# Designing a minibinder for a Kribbella 2'-5' RNA ligase family protein

Target sequence: MIREVRDHWYWRPNWRPGRSFYTWHVVFPNDAVLTDVHAAYKRLVGSLPGITPVPVQWLHLTLQGIGFVDKVPQADLDPIIDAAQRRLEYFRPFEIKLGPAIVDVESLQLPVSPVDRLRRLRAQLRAAITDVWGSDSVPALPELDPHVSLGYWNQPAPAEPLRQRVNALAGGVARTEITRVSLINLNRDHNQYEWTTYASLRLGARPTASDDTRAGR

Starting binder: GRRPAEARANRAFILETLRAFAAHPGVRRLLERVLAARDDVDRKAELFDSFADENPSAGDSFFTRYI

Co-folded model of the target and the binder:
């Protein structure tokens, strides 16, 4: 169990104001249940010392980074998206549970369960990158620990007092279906993650009719 | 200048990130240079900045755990 939280907004390698970043996220437009859970934590988040809130429209679940916008030409990005689309056509939508909130080292977050389908989804997105850039392009990573941040810590503090305040609140749980992944153009210029969407891919878009045959062999 | 608490946070993040990506060939070179920099936080930041520019997808993976 962590003992101290730390500032999330310190320098990230070469991510400076004015620079943005392509990444695969799950985003939650129009998710009424998650909106209600976010609202249930809003007063607590506003009262906690040293936290930068995540506005409801900017809630996100990170899956896989691609690269800085100025380092990823469209000639590479579009084939990565196409490779991802082909891999995800057979990847069925699935349900996740979010929450209740926990104190993590850099954020107050809603943990996710179960994690297995999100880990497999990330593996497909990583494979789509390697289809275009080769296997050296995505390093081995720790297993994904998927989460949705409600706020990011902006100063060091002991974790236990924060945890006691969070655990005193019956904040609730959201159940949501993951039906799409979004390739977003993400910035953090003012200590807030904001984005525009470059592409949005639907999971399981291709029918499961039988087939499969290796047609085209 | 960086304050002591911010410098400690940066060091913890750097070490955690280096452990997470130790298998990448560019990360191994980065690890060697970071270890040689000892407590020079600004030099370590420069090494990470250069790595992120040279290794788009690997550099970006530094963020995925905490975003």
């Amino acid at each position: 169990m962590i003992r101290e939280v730390r500032d999330h907004w310190y320098w990230r390698p070469n991510w400076r104001p004015g620079r943005s970043f392509y990444t695969w996220h799950v985003v939650f437009p129009n998710d009424a249940v998650l909106t209600d859970v976010h609202a249930a934590y809003k007063r607590l988040v506003g009262s906690l010392p040293g936290i930068t809130p995540v506005p409801v429209q900017w809630l996100h679940l990170t899956l896989q980074g691609i690269g800085f916008v100025d380092k990823v030409p469209q000639a590479d990005l579009d084939p990565i998206i196409d490779a991802a689309q082909r891999r995800l056509e057979y990847f069925r939508p699935f349900e996740i549970k979010l929450g209740p909130a926990i104190v993590d080292v850099e954020s107050l977050q809603l943990p996710v369960s179960p994690v297995d389908r999100l880990r497999r989804l990330r593996a497909q997105l990583r494979a789509a990158i390697t289809d275009v850039w080769g296997s050296d392009s995505v390093p081995a990573l720790p297993e994904l620990d998927p989460h949705v941040s409600l706020g990011y810590w902006n100063q060091p503090a002991p974790a236990e007092p924060l945890r006691q305040r969070v655990n005193a609140l019956a904040g609730g749980v959201a159940r949501t279906e993951i039906t799409r992944v979004s390739l977003i153009n993400l910035n953090r210029d003012h200590n807030q993650y904001e984005w525009t969407t470059y592409a949005s891919l639907r999971l399981g878009a291709r029918p499961t009719a039988s087939d499969d045959t290796r047609a085209g062999r | 200048g960086r304050r002591p608490a911010e410098a400690r946070a940066n060091r913890a993040f750097i070490l955690e990130t280096l452990r997470a990506f130790a298998a990448h060939p560019g990360v191994r070179r980065l690890l060697e240079r970071v270890l040689a920099a000892r407590d020079d936080v600004d030099r370590k930041a420069e090494l990470f900045d250069s790595f992120a520019d040279e290794n788009p997808s690997a550099g970006d993976s530094f963020f995925t755990r905490y975003i």

None of these binders has been made or assayed; all structures and binding effects are predictions.

## Helices 3 and 4 of the binder

Problem: What does D49E/A52V/R65A do to the starting binder, our first template?

Solution: Predicted binding hardly changes, so the template stays. In helix 3, E49 gives up a salt bridge to target R16 but reaches W11 and P13, while V52 meets target P13 and F68. Loop position 65 only grazes the target either way.

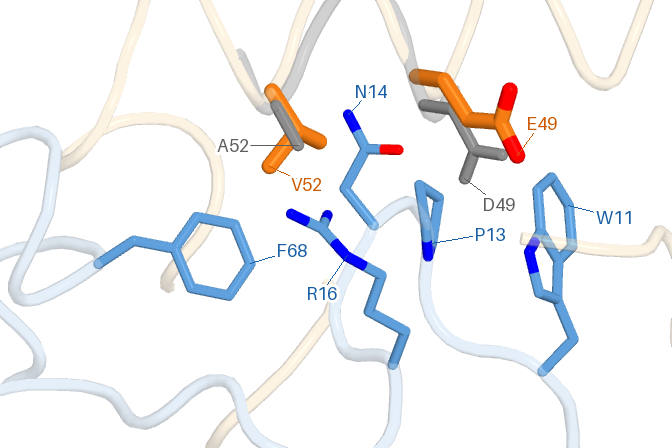
D49E/A52V near target P13, N14 and F68, with old side chains gray, new ones orange and target residues blue. The close-ups each come from a single predicted structure, whose polar contacts are dashed; the discussion ignores those that don't recur across predictions.

Problem: What if D49->E is paired with D60->G?

Solution: This variant is far more likely to bind, by the model, and becomes the template. In helix 4, D60 presses against target F21, G65 and I66, whereas glycine makes little contact. Removing a charge from this snug, largely nonpolar spot plausibly helps, although neither replacement is tested alone.

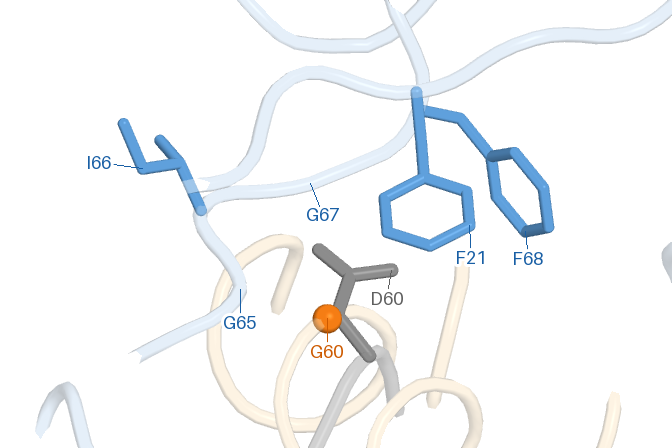
D60->G beside target F21, G65 and I66.

Problem: How does S57G/A58I fare in helix 4?

Solution: It is computed to be neutral and is set aside. I58 adds a backbone hydrogen bond to target S137, while G57 loses one to target I66, perhaps an even trade.

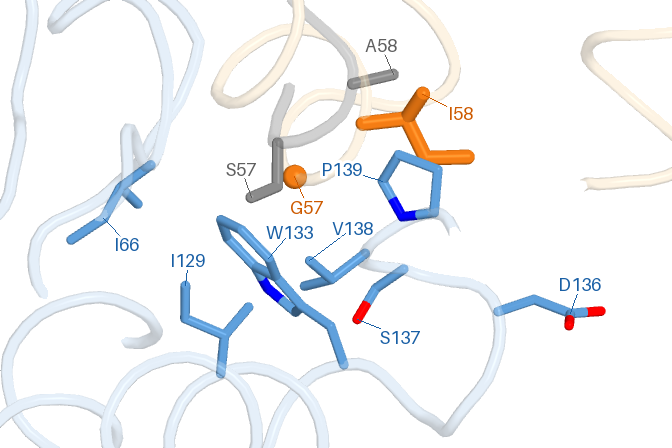
S57G/A58I near target I66, W133, S137 and P139.

Problem: What about G26K/A52V/A58I, spread over three helices?

Solution: The set is predicted to stabilize the complex and enters the template. K26 gives helix 2 a salt bridge to target D136. V52 rests on target N14 and F68, and I58 adds contacts with target S137 and V138, both reaching further than alanine. Any of the three may contribute.

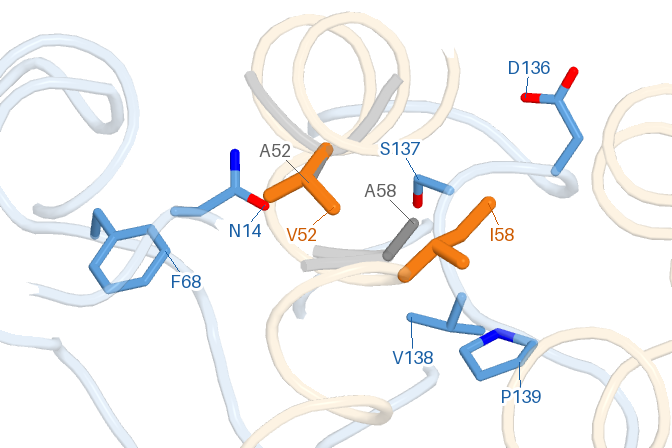
A52V/A58I with target N14, F68, S137 and V138.

## The binder's tail and the target's loops

Problem: What follows from H24N/I67G, in two binder loops?

Solution: The pair is predicted to diminish binding. N24 loses histidine's hydrogen bonds to the target backbone at D136 and V138. G67 still forms backbone hydrogen bonds, but has no side chain to cover target W15, L186 and Y193.

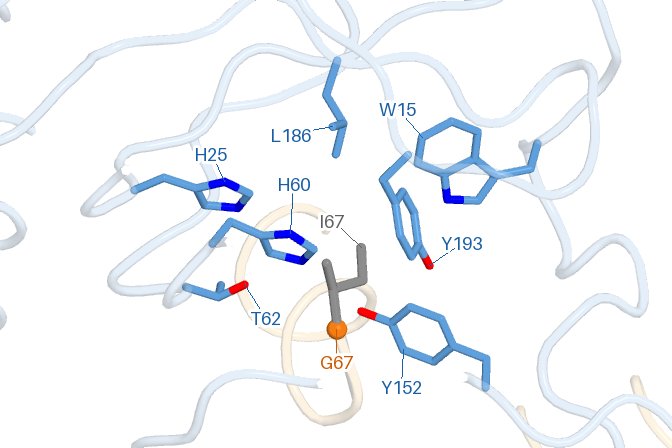
I67->G among target W15, L186 and Y193.

Problem: How does the complex respond to E6I/P56S/F63V?

Solution: The change is computed to be strongly unfavorable. In helix 4, valine cannot span the patch that F63 covers, and loses target N14 and F68. I6 forfeits a hydrogen bond to target W11, and S56 leaves target W133, so the cost may be shared.

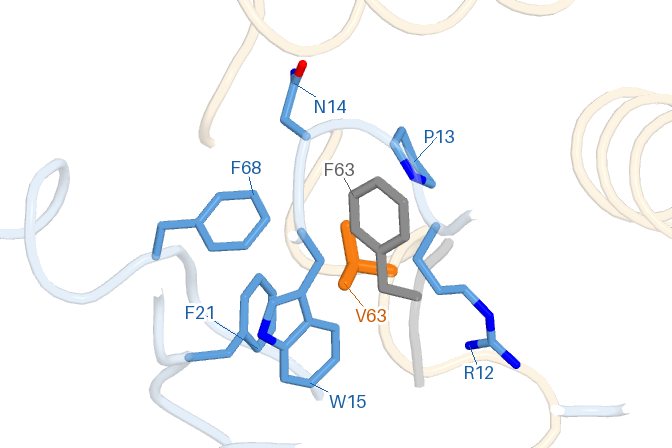
F63->V against target N14, W15, F21 and F68.

Problem: What do two aromatic replacements, A20F/D53W, bring?

Solution: By the model, this variant is less likely to bind. F20 in helix 1 settles on target P142, but W53 in helix 3 cannot keep aspartate's salt bridge to target R19. That charge pair may matter more than added bulk.

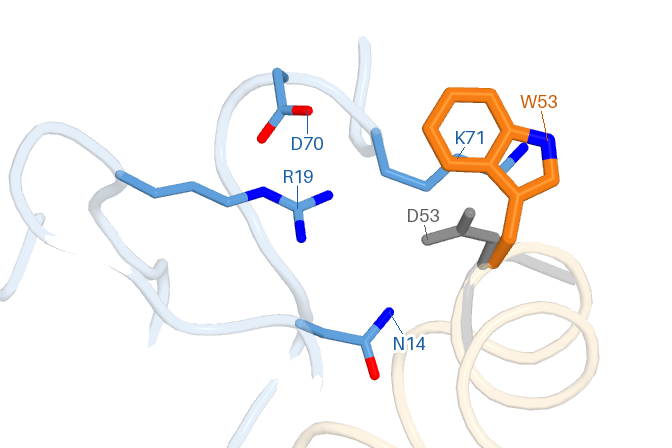
D53->W near target R19 and K71.

Problem: Suppose we alter charges with E16R/I67E?

Solution: Predicted binding is about the same, and the template stands. In helix 1, R16 turns a salt bridge with target R6 into a meeting of like charges. E67 loses target W15 and L186 but keeps Y193. These contacts do not explain the tolerance.

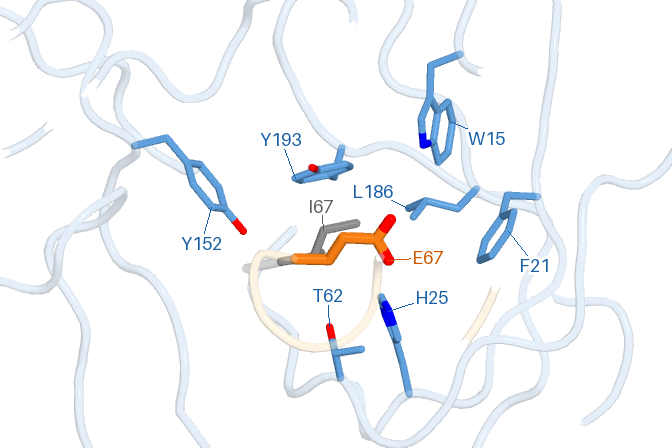
I67->E beside target W15, T62 and Y193.

## Helix 4 along the target's strand

Problem: Where does R3S/A12R/S57G take us?

Solution: It is predicted to boost binding, and all three replacements are carried forward. Position 3 makes no lasting contact, binder R12 now lies against target R6 despite their like charges, and G57 sheds serine's hydrogen bonds to target I66. The contacts offer no clear reason for the gain.

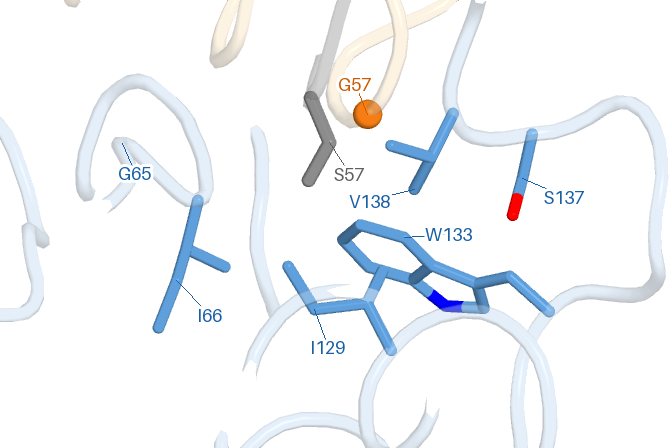
S57->G near target I66, I129 and W133.

Problem: What happens with the larger side chains of A20M/G60L?

Solution: They are predicted to destabilize the complex. M20 reaches target P142, and L60 meets target F21 and the strand from G65 to F68, which glycine only brushes. Binder F63 loses target F21, suggesting that leucine crowds its neighbor.

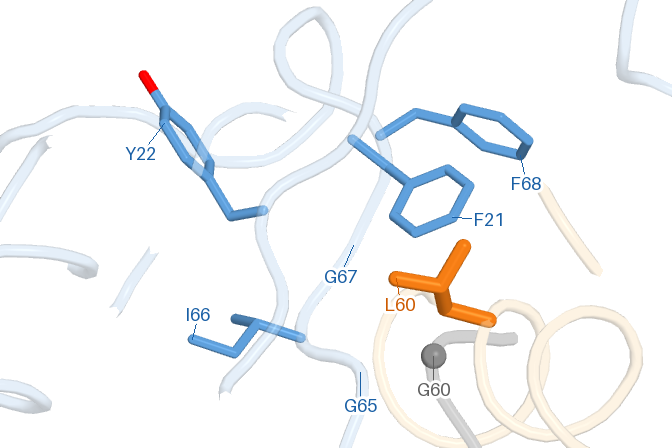
G60->L against target F21, G65, I66 and F68.

Problem: And the polar replacements F21Q/T64K?

Solution: This variant is much less likely to bind, by the model, which cannot place it reliably. In the template, binder F21 covers target P139, L141 and P142, and binder T64 hydrogen-bonds to target G65. Lost nonpolar packing or a poorly accommodated lysine could be responsible.

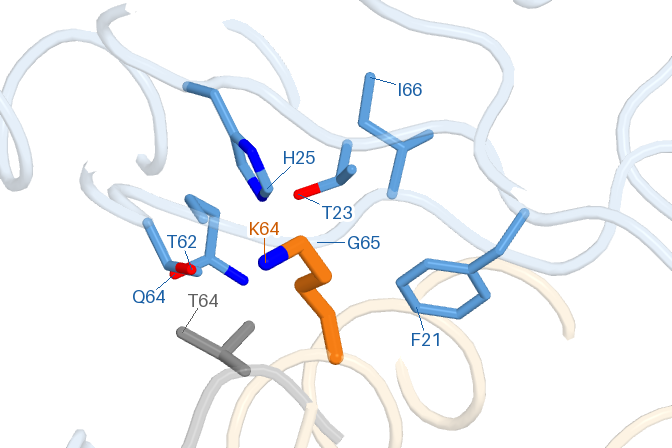
T64->K, laid onto the template's pose, near target T62, Q64 and G65.

Problem: What should we expect of N10H/S61A/F63M?

Solution: The computed effect is negligible, and nothing is kept. H10 adds target Y10, while A61 drops hydrogen bonds to target Q64 and R126. M63 loses target R12 and W15 but retains N14, F21 and F68, so a long nonpolar chain may partly replace the ring.

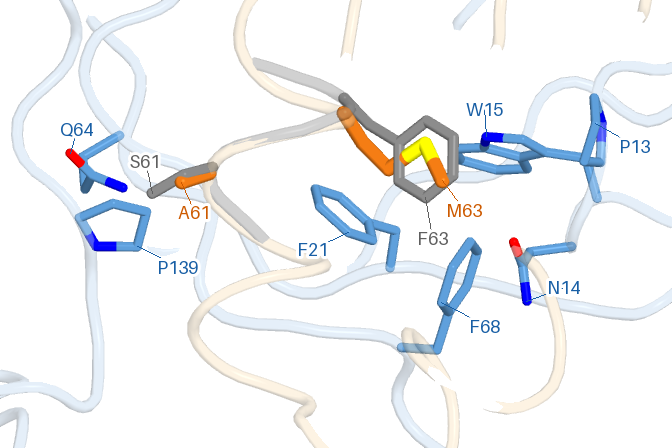
S61A/F63M with target W15, F21, Q64 and F68.

Problem: How does F48H/G57N/R65E compare with the template?

Solution: It is computed to be unfavorable. H48 gains a hydrogen bond to target N14, and N57 bonds to target G65 and I66. However, E65 leaves target L144, and binder I58 loses its backbone bond to target S137. The new bonds apparently fail to compensate.

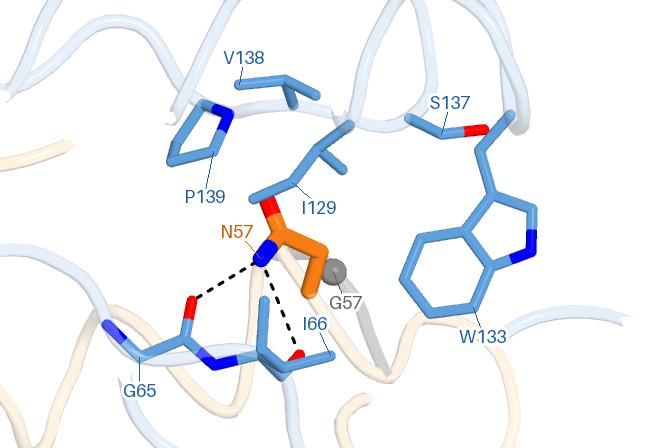
G57->N beside target G65, I66 and W133.

Problem: Does R2H/R65F, in the terminal loops, shift the prediction?

Solution: Modelled binding stays level, leaving the template unchanged. F65 keeps arginine's contact with target L144 and adds P142, while position 2 remains at the fringe.

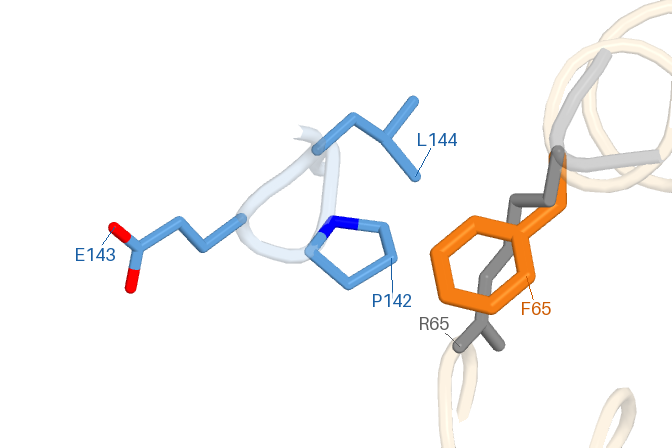
R65->F near target P142 and L144.

Problem: What comes of R2P/E16K/G60I?

Solution: Binding is predicted to diminish. P2 makes no steady contact, and K16 replaces a salt bridge to target R6 with like charges. I60 occupies the same target surface as leucine, again consistent with too little room there.

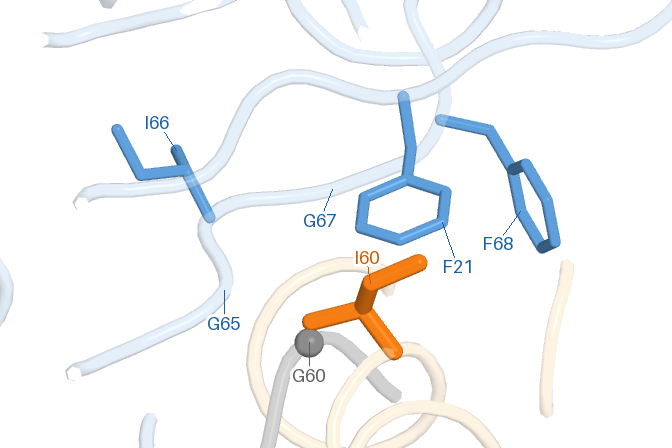
G60->I against target F21, G65, I66 and F68.

## Helix 1 and the rim

Problem: What is the effect of F13S/H24Y/D53N?

Solution: The model makes this variant less likely to bind. In helix 1, S13 trades the ring's packing on target R12 and P13 for a hydrogen bond to Y10. Y24 adds packing on target D136, and N53 reduces the salt bridge with target R19 to a hydrogen bond. Either loss could matter.

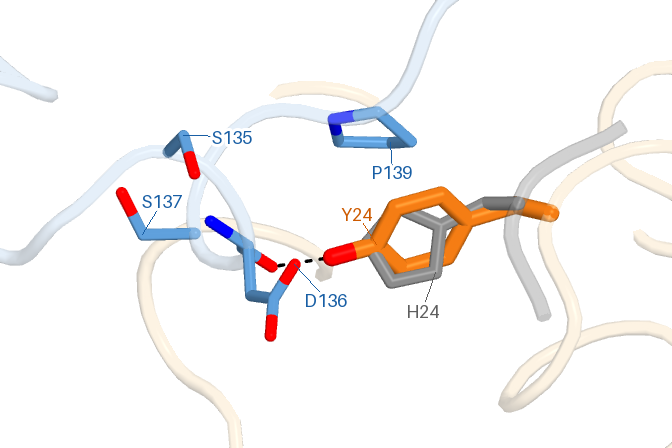
H24->Y beside target D136 and P139.

Problem: How about A9I/F13M/G57S?

Solution: This combination is predicted to destabilize the complex. I9 stays on target Y10, while M13 moves from target R12 and P13 to R6. S57 regains its hydrogen bonds to target I66. The cost may lie in losing the ring, the glycine or both.

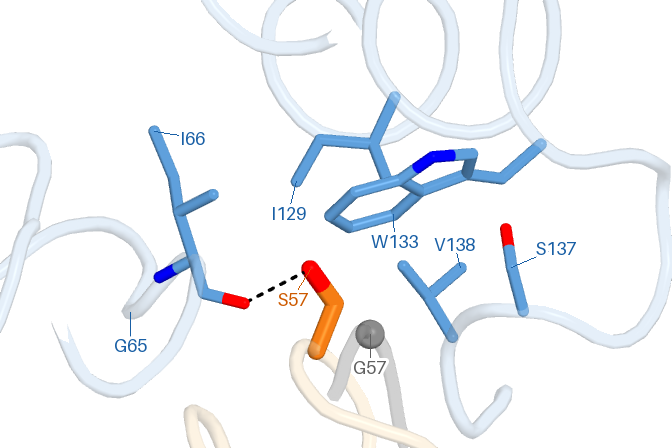
G57->S near target I66, I129 and W133.

Problem: What do the conservative replacements R12K/Y66F do?

Solution: They are computed to be neutral and are not adopted. Binder K12 remains near target R6, though binder E16 loses its salt bridge there. F66 lies against target R12 as tyrosine does, so the hydroxyl seems dispensable.

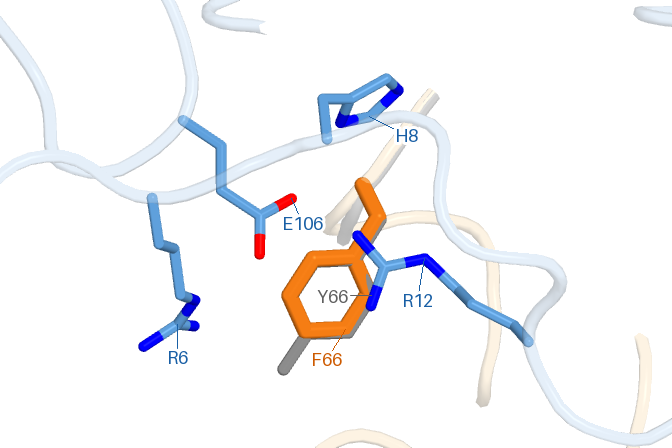
Y66->F near target R12 and E106.

## The whole interface

The best design carries R3S/A12R/G26K/D49E/A52V/S57G/A58I/D60G. By the model, it is far more likely to bind than the start, and its interface is confidently predicted.

Final sequence: GRSPAEARANRRFILETLRAFAAHPKVRRLLERVLAARDDVDRKAELFESFVDENPGIGGSFFTRYI

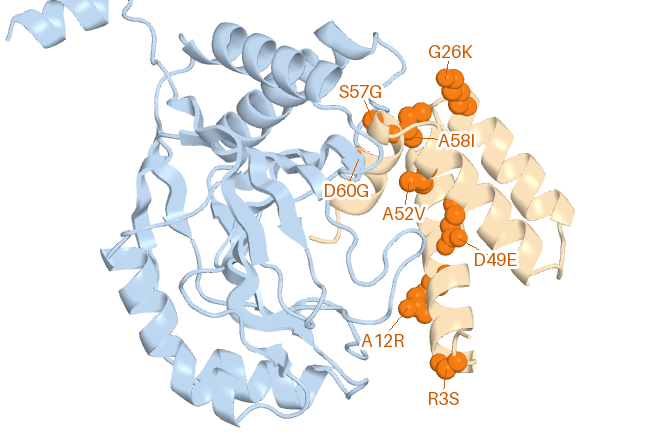
The final complex, with the target pale blue, the binder pale orange and side chains that differ from the start as orange spheres.

Because replacements come in groups, preferences at single positions are inferences. The predictions favor glycine at binder position 60 and, less clearly, at 57, where helix 4 passes the target strand around I66. Nonpolar side chains carry much of the interface: binder F13 on target P13, binder F21 and I58 on target P139, and binder V52 and F63 on target F68. Methionine appears tolerable at binder position 63, as does glutamate in place of I67. The favored charges pair binder D53 with target R19 and binder K26 with target D136.

The predictions argue against aspartate, leucine or isoleucine at binder position 60, valine at 63 and glycine at 67. They also disfavor variants that remove the ring at 13, neutralize 53, or combine glutamine at 21 with lysine at 64. This target appears to prefer broad nonpolar coverage of its loops, complementary charges at the rim, and very little side chain against its strand near I66.